The target was a DOMON-like domain-containing protein from Betaproteobacteria.

Target sequence: MRHPDHPARAVLRIHAAVVVEADLRLTLHYHLRGRLDALRVPTPDHALPADRLWAHTCFEVFIARSGSPAYREFNFSPSGQWASYLFDDYRARIDALPPAPPRLEVLRSGDLLSLSATLDADALPAGMTAQTLDELRLGISAVVEAADGRLSYWALAHPAERPDFHDARAFCWQAPEPDPYF

Starting minibinder sequence: MTDEEIYEEGLEEVYEFFDENDIEITDNSKMEVKDGILYFLTSTRTGDKVRFSFYFLNEEKYQ

Predicted complex (target, then binder):
Amino acid sequence: MRHPDHPARAVLRIHAAVVVEADLRLTLHYHLRGRLDALRVPTPDHALPADRLWAHTCFEVFIARSGSPAYREFNFSPSGQWASYLFDDYRARIDALPPAPPRLEVLRSGDLLSLSATLDADALPAGMTAQTLDELRLGISAVVEAADGRLSYWALAHPAERPDFHDARAFCWQAPEPDPYF
Amino acid sequence: MTDEEIYEEGLEEVYEFFDENDIEITDNSKMEVKDGILYFLTSTRTGDKVRFSFYFLNEEKYQ
Repeated sequence: MRHPDHPARAVLRIHAAVVVEADLRLTLHYHLRGRLDALRVPTPDHALPADRLWAHTCFEVFIARSGSPAYREFNFSPSGQWASYLFDDYRARIDALPPAPPRLEVLRSGDLLSLSATLDADALPAGMTAQTLDELRLGISAVVEAADGRLSYWALAHPAERPDFHDARAFCWQAPEPDPYF
Repeated sequence: MTDEEIYEEGLEEVYEFFDENDIEITDNSKMEVKDGILYFLTSTRTGDKVRFSFYFLNEEKYQ
């Protein structure tokens, strides 16, 4: 039950859509609806430090395989900037060849901020095939910076006491599985 | 967020995606809402499977 003293929030809702195609192309669509003039939304004409996109309004995906502690993180900024990181365990960053650059599309219209990110198959865990997509796990999240600089954290699941998008229990998205007669 | 709201908004996203990409969906599609997620699974004319899901993100309560 909402406490009557809580201030109205600038973000009304955030939804995400995920598409996985047979060639393992992964497309993520994020839609944030709210009072955008009450938020700080990065723009293309102000470059951000690429290693700190998450300190501002930012959409994210974590890509993992069931049974493995390894995962890849992408940060997508409304500025059109992106970053990717590979981990072999919880927050244990390792060096790797970068994936193909994601293709980003960003649109701001009225009360809607939308971001679309298309990832090629090399963003998925090594050895993934169309036949093993039931092992794919995603963590899907967003950071939203208010006009006063406060950050809010949005995710499919929040298993930890504090915001922690790297918690593997939050990688709870699973690819739809067809029934035997589909 | 109700299953009906997820169906309605999720279906709009599904059709918008396929329309924007000029992808024709066959009659061989399935959809369901489970645990707050809309799942949509279809096969294209060439038999390729496309898996689509839609859901809302939840704000961490941490104040």

All structures and changes in binding described here were computed, not measured.

Trial 1 made the replacements V50I and F56Y in the binder's third strand. Val50 had only grazed target Val19 and Val20, while Phe56 lay against target Arg13 and His15. The variant scored above the starting design and became the current lead. Both new side chains kept the same partners, and binder Glu9 lost its salt bridge to target Arg13. The contacts did not explain the gain, and neither replacement was tested alone.

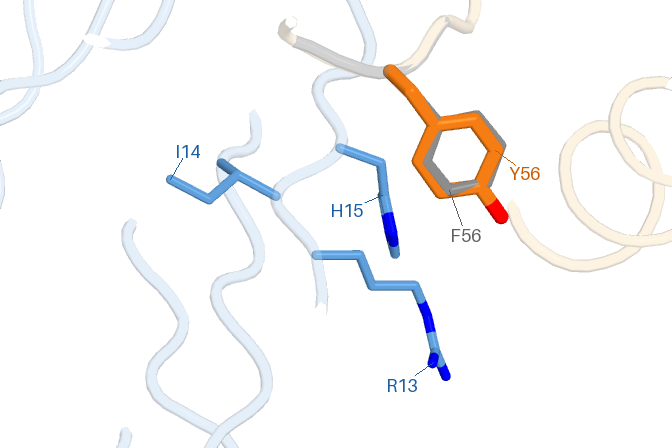
F56Y beside target Arg13, Ile14 and His15, with the old side chain in gray, the new one in orange and target residues in blue. In every panel, a dashed line is a polar contact in that particular model; the discussion ignores those that don't recur across predictions.

Trial 2 introduced Y55F in the same strand. Tyr55 had paired its backbone with target Ala16 and set its ring among Ala16, Val18, Ile140, Leu156 and Trp173. Predicted binding was stronger, and the replacement was kept. Phe55 retained all these contacts, suggesting that this largely nonpolar pocket preferred a ring without a hydroxyl, which is costly to remove from water.

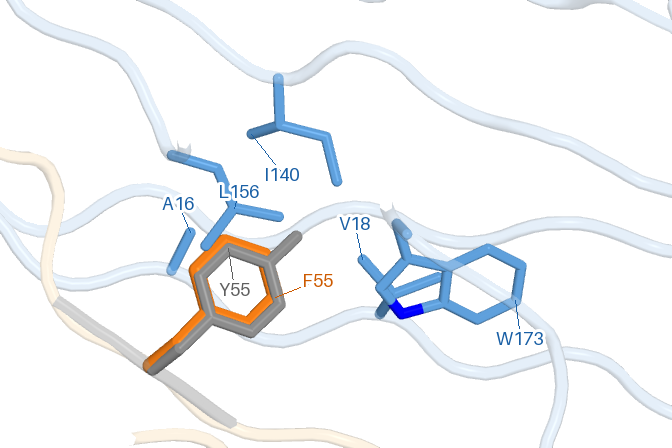
Y55F among target Ala16, Val18, Ile140, Leu156 and Trp173.

Trial 3 tested F17Y in the binder's first helix, where Phe17 rested on target Val19. It scored about level with the current lead and was not adopted. Tyr17 added a hydrogen bond to target Glu21, while binder Tyr62 lost contact with target Arg162. The new bond may have done little more than replace bonds to water.

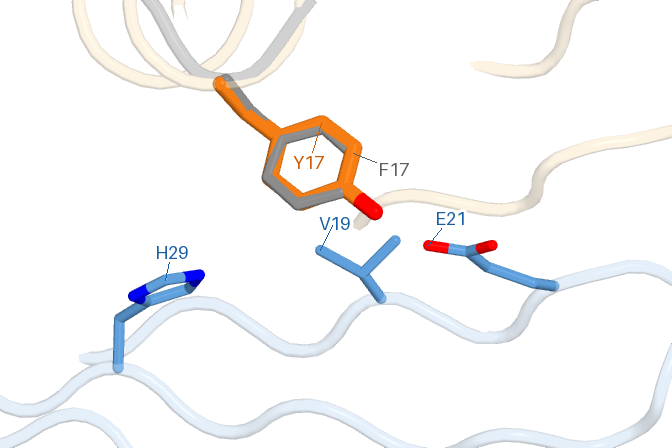
F17Y near target Val19, Glu21 and His29.

Trial 4 placed E59N in the binder's C-terminal loop. Glu59 had formed a salt bridge with target Arg9 and leaned on Trp154. Predicted binding was essentially unchanged, so the current lead stood. Asn59 kept the tryptophan contact without the salt bridge, which therefore seemed dispensable. Binder Tyr62 again parted from target Arg162.

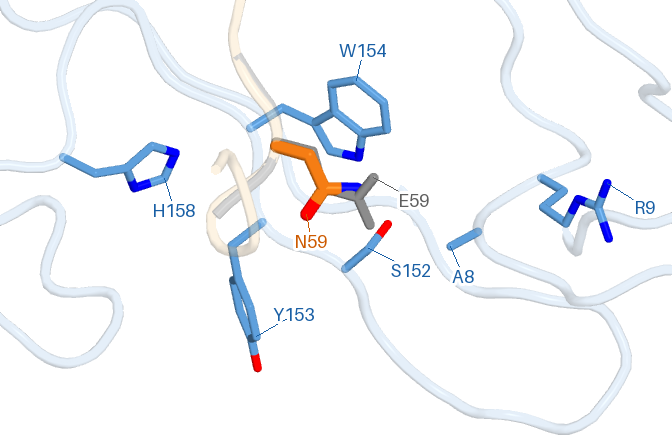
E59N with target Arg9, Ser152 and Trp154.

Trial 5 combined Y39K and F40M in the binder's second strand. Tyr39 had lain against target Pro176, which Phe40 only brushed. The pair was predicted to stabilize the complex and was carried forward. Lys39 and Met40 met the proline much as their predecessors had. Aromatic rings were apparently unnecessary here, but the source of the gain was unclear.

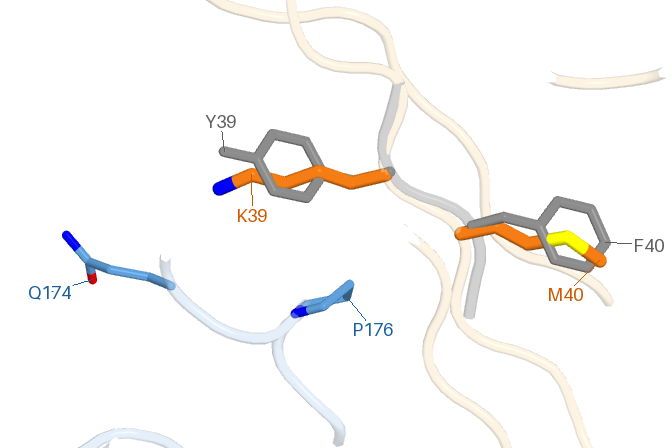
Y39K and F40M beside target Gln174 and Pro176.

Trial 6 brought together K39L, L41F, F55Y and E60A. Binder Lys39 and Leu41 had contacted target Pro176 and Pro178, respectively, and Phe55 had filled the nonpolar pocket. Binder Glu60 had bonded through its backbone to target Tyr153 and His158 and rested against His158 and Pro163. The variant scored far below the current lead. Leu39 scarcely reached its proline, Phe41 added target Phe182, and Ala60 preserved the glutamate's contacts. Tyr55 hydrogen-bonded to target Trp173 but no longer packed against Ala16, Val18 or Ile140. Poorer filling of the pocket plausibly contributed, consistent with the preference seen in trial 2, though the other replacements may have shared the cost.

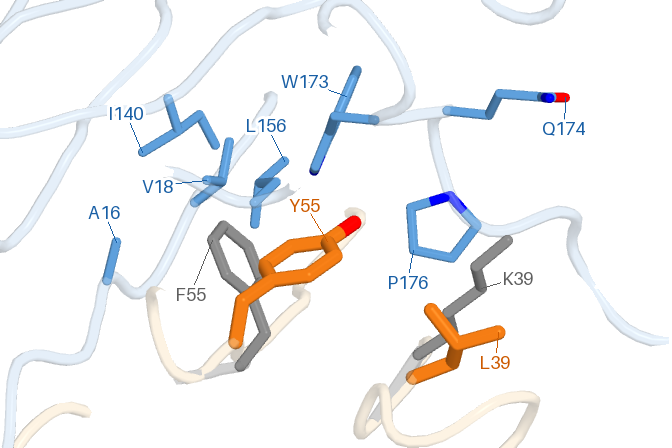
F55Y and K39L with target Ala16, Val18, Ile140, Leu156, Trp173 and Pro176.

Trial 7 paired S53H with E59V. Binder Ser53, in the third strand, had made backbone hydrogen bonding with target Val18 and both touched and hydrogen-bonded to Trp173. Binder Glu59 had lain on target Trp154. By the model, this variant was far less likely to bind, and it was dropped. It could not be placed reliably on the target, leaving its contacts unknown. Since position 59 had tolerated asparagine, crowding by the larger histidine at 53 was a reasonable but unproven explanation.

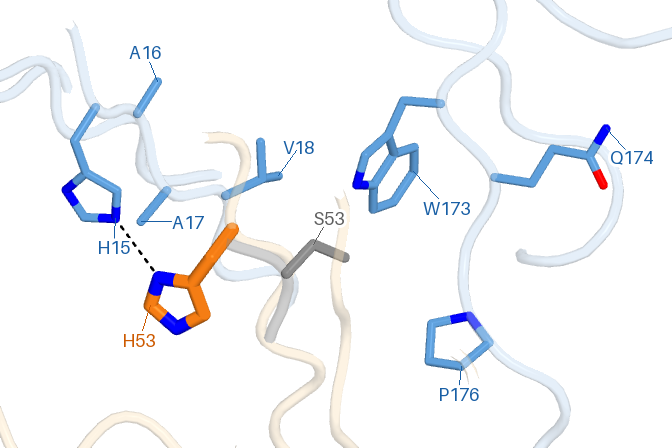
S53H near target Val18, Trp173 and Pro176.

Trial 8 comprised E13Q, I50R, L57F and N58F. Binder Glu13 had hydrogen-bonded to target His31, and Ile50 had skimmed target Val19 and Val20. In the binder's loop, Leu57 had paired its backbone with target Ile14 and nestled among Ile14, Ile140, Ser141, Trp154 and Ala155, while Asn58 bonded to target Ala155, Leu156 and His158. Predicted binding was much weaker, and the current lead was retained. No dependable bound structure emerged. Phenylalanine may have been too bulky for the enclosed leucine site, but the effects could not be separated.

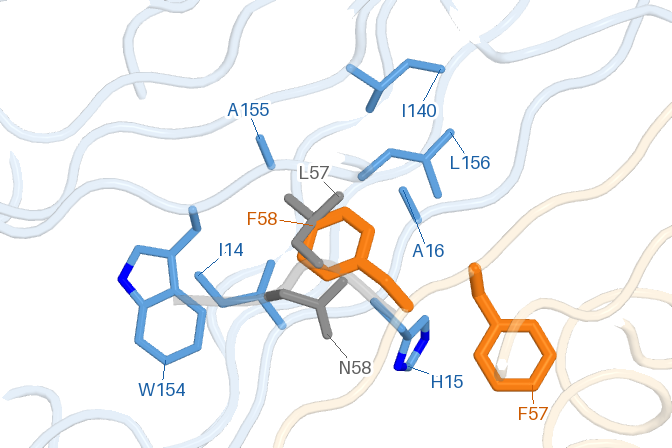
L57F and N58F laid onto the earlier design's pose, near target Ile14, Ile140, Trp154, Ala155 and Leu156.

Trial 9 tested M1V, L41I, N58K and Y62D. In the binder, Met1 had lacked a steady partner, Leu41 and Tyr62 had touched target Pro178 and Arg162, respectively, and Asn58 had made the bonds just described. The variant scored about the same as the current lead and was set aside. Ile41 extended across target Pro176, Glu177 and Pro178, whereas Lys58 lost the side-chain bond to target Leu156. Neither Val1 nor Asp62 held a lasting contact. Small gains and losses may have cancelled.

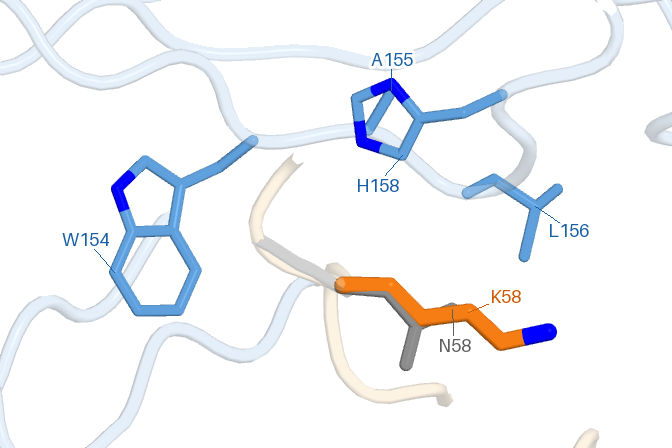
N58K beside target Trp154, Ala155, Leu156 and His158.

Trial 10 made S53I and F55L, neighbors on one face of the third strand. Ser53 had hydrogen-bonded to target Trp173, which also lined the pocket holding Phe55. The pair was predicted to destabilize the complex greatly and was discarded. Backbone pairing survived, but Ile53 lost the bond to the tryptophan while packing against it and target Ala175 and Pro176. The Leu55 side chain reached only target Leu156, with which binder Ile37 lost contact. An underfilled pocket, the missing hydrogen bond or both could have accounted for the result.

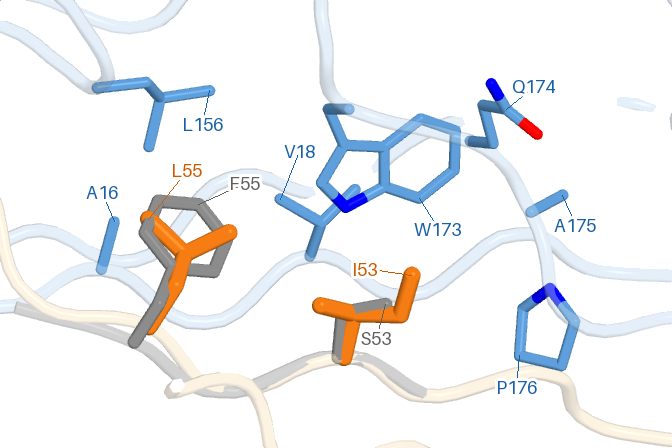
F55L and S53I among target Ala16, Val18, Leu156, Trp173 and Pro176.

Trial 11 combined L41I, T42F, E59N and Y62D. Binder Leu41, Glu59 and Tyr62 had contacted target Pro178, Trp154 and Arg162, respectively, while Thr42 had no persistent partner. This variant scored above the current lead and took its place. Ile41 again spanned target Pro176 to Pro178, Asn59 stayed on the tryptophan, and Phe42 made no stable target contact. Unlike in trial 9, Asp62 formed a salt bridge with target Arg9. Removing the charge at binder position 59 may have favored that pairing, although no single replacement could be credited.

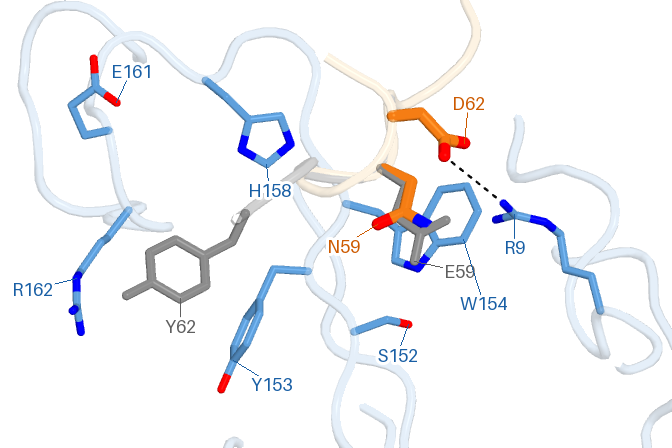
E59N and Y62D with target Arg9, Trp154 and Arg162.

Trial 12 examined N58K alone. Asn58 had bonded through its backbone to target Ala155 and His158, and through its side chain to the backbone of target Leu156. Predicted binding hardly moved, and asparagine was retained. Lys58 kept only the bonds made by its own backbone, implying that the side-chain bond contributed little.

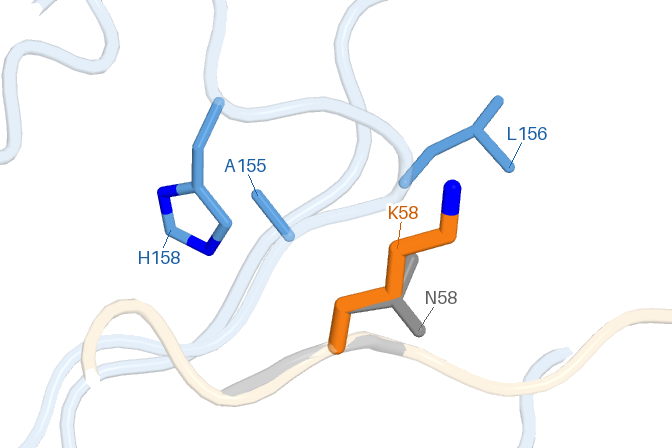
N58K near target Ala155, Leu156 and His158.

Trial 13 returned to F17Y, with binder Phe17 now resting on target Val19 and Thr27. The model found the variant about as likely to bind as the current lead, which stayed. Tyr17 kept both partners and again bonded to target Glu21, and binder Lys30 gained contact with target Glu177. As in trial 3, the added hydrogen bond appeared to offer no net benefit.

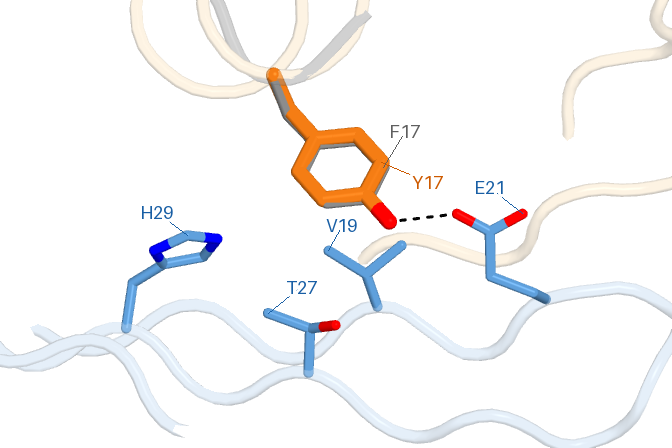
F17Y beside target Val19, Glu21, Thr27 and His29.

Trial 14 joined N21R in the first helix with M40A in the second strand. Asn21 had made no regular target contact, and Met40 had lightly touched target Pro176. The pair had no clear effect on predicted stability and was not kept. Arg21 just reached target Thr27, Ala40 still grazed the proline, and binder Glu9 regained its salt bridge with target Arg13. Both replaced positions seemed peripheral to binding.

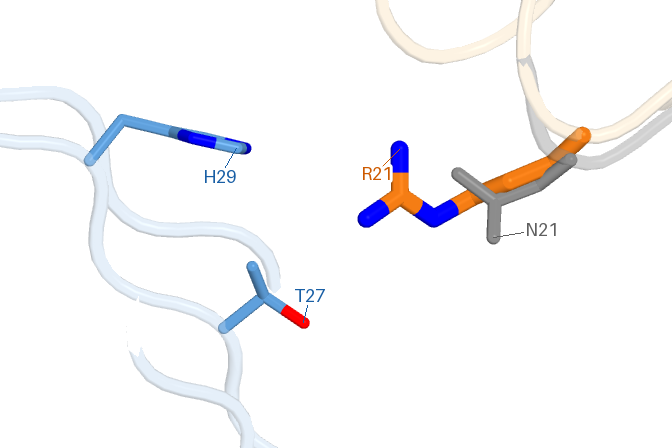
N21R near target Thr27 and His29.

Trial 15 coupled E32Y, in the binder's first strand, with N58K. Glu32 had no consistent target partner, and Asn58 had bonded to target Ala155, Leu156 and His158. Predicted binding was weaker than for the current lead, and the variant was rejected. Tyr32 made only glancing contact with target Pro176 and Glu177, and Lys58 again lost the bond to target Leu156. Because N58K alone had been neutral in the same design, E32Y probably caused the decline, by itself or in combination, though its contacts did not show why.

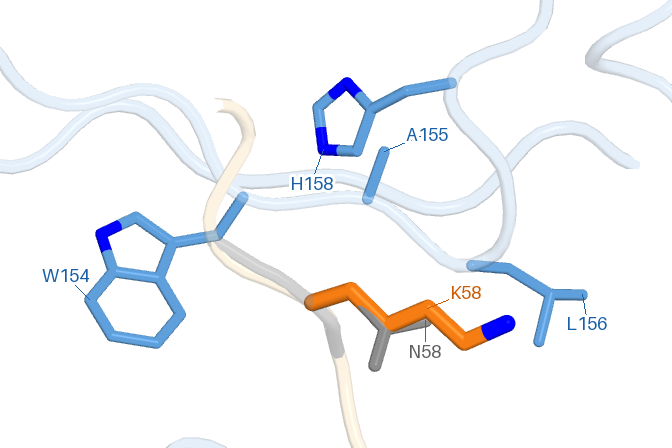
N58K with target Trp154, Ala155, Leu156 and His158.

The best design overall came from trial 11. It carried Y39K, F40M, L41I, T42F, V50I, Y55F, F56Y, E59N and Y62D, scored far above the starting design and had a confidently predicted interface.

Final sequence: MTDEEIYEEGLEEVYEFFDENDIEITDNSKMEVKDGILKMIFSTRTGDKIRFSFFYLNNEKDQ

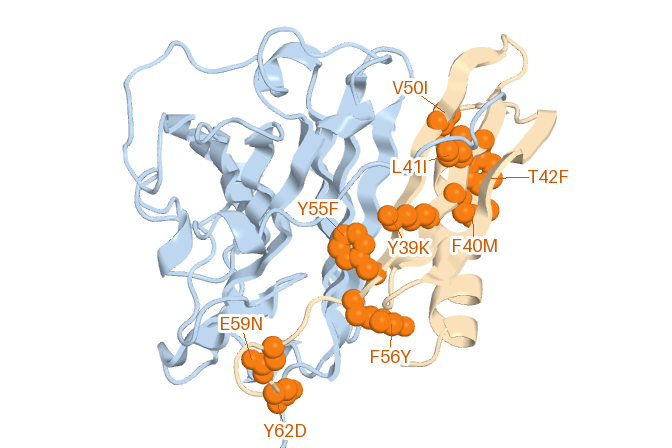
The whole final complex, with the target in pale blue, the binder in pale orange and side chains that differ from the start as orange spheres.

Taken together, the predictions favored a binder whose third strand and following loop paired, backbone to backbone, with target residues from Ile14 to Ala22 and with Tyr153 and Ala155. On that framework, the clearest preference was for phenylalanine at binder position 55, in the pocket lined by target Val18, Ile140 and Trp173. Evidence from combined replacements also supported a small hydrogen-bonding serine at 53 and leucine at 57. Around this core, the best binder placed aromatic rings at 17, 52, 54 and 56 along the target strand, Lys39 and Ile41 against the target's Pro176 to Pro178 segment, and Asp62 beside target Arg9. Side-chain hydrogen bonds from binder positions 17 and 58 made little predicted difference. The predictions disfavored tyrosine at 55 and, less certainly because they were never tested alone, leucine at 55, bulkier residues at 53 or 57, and tyrosine at 32.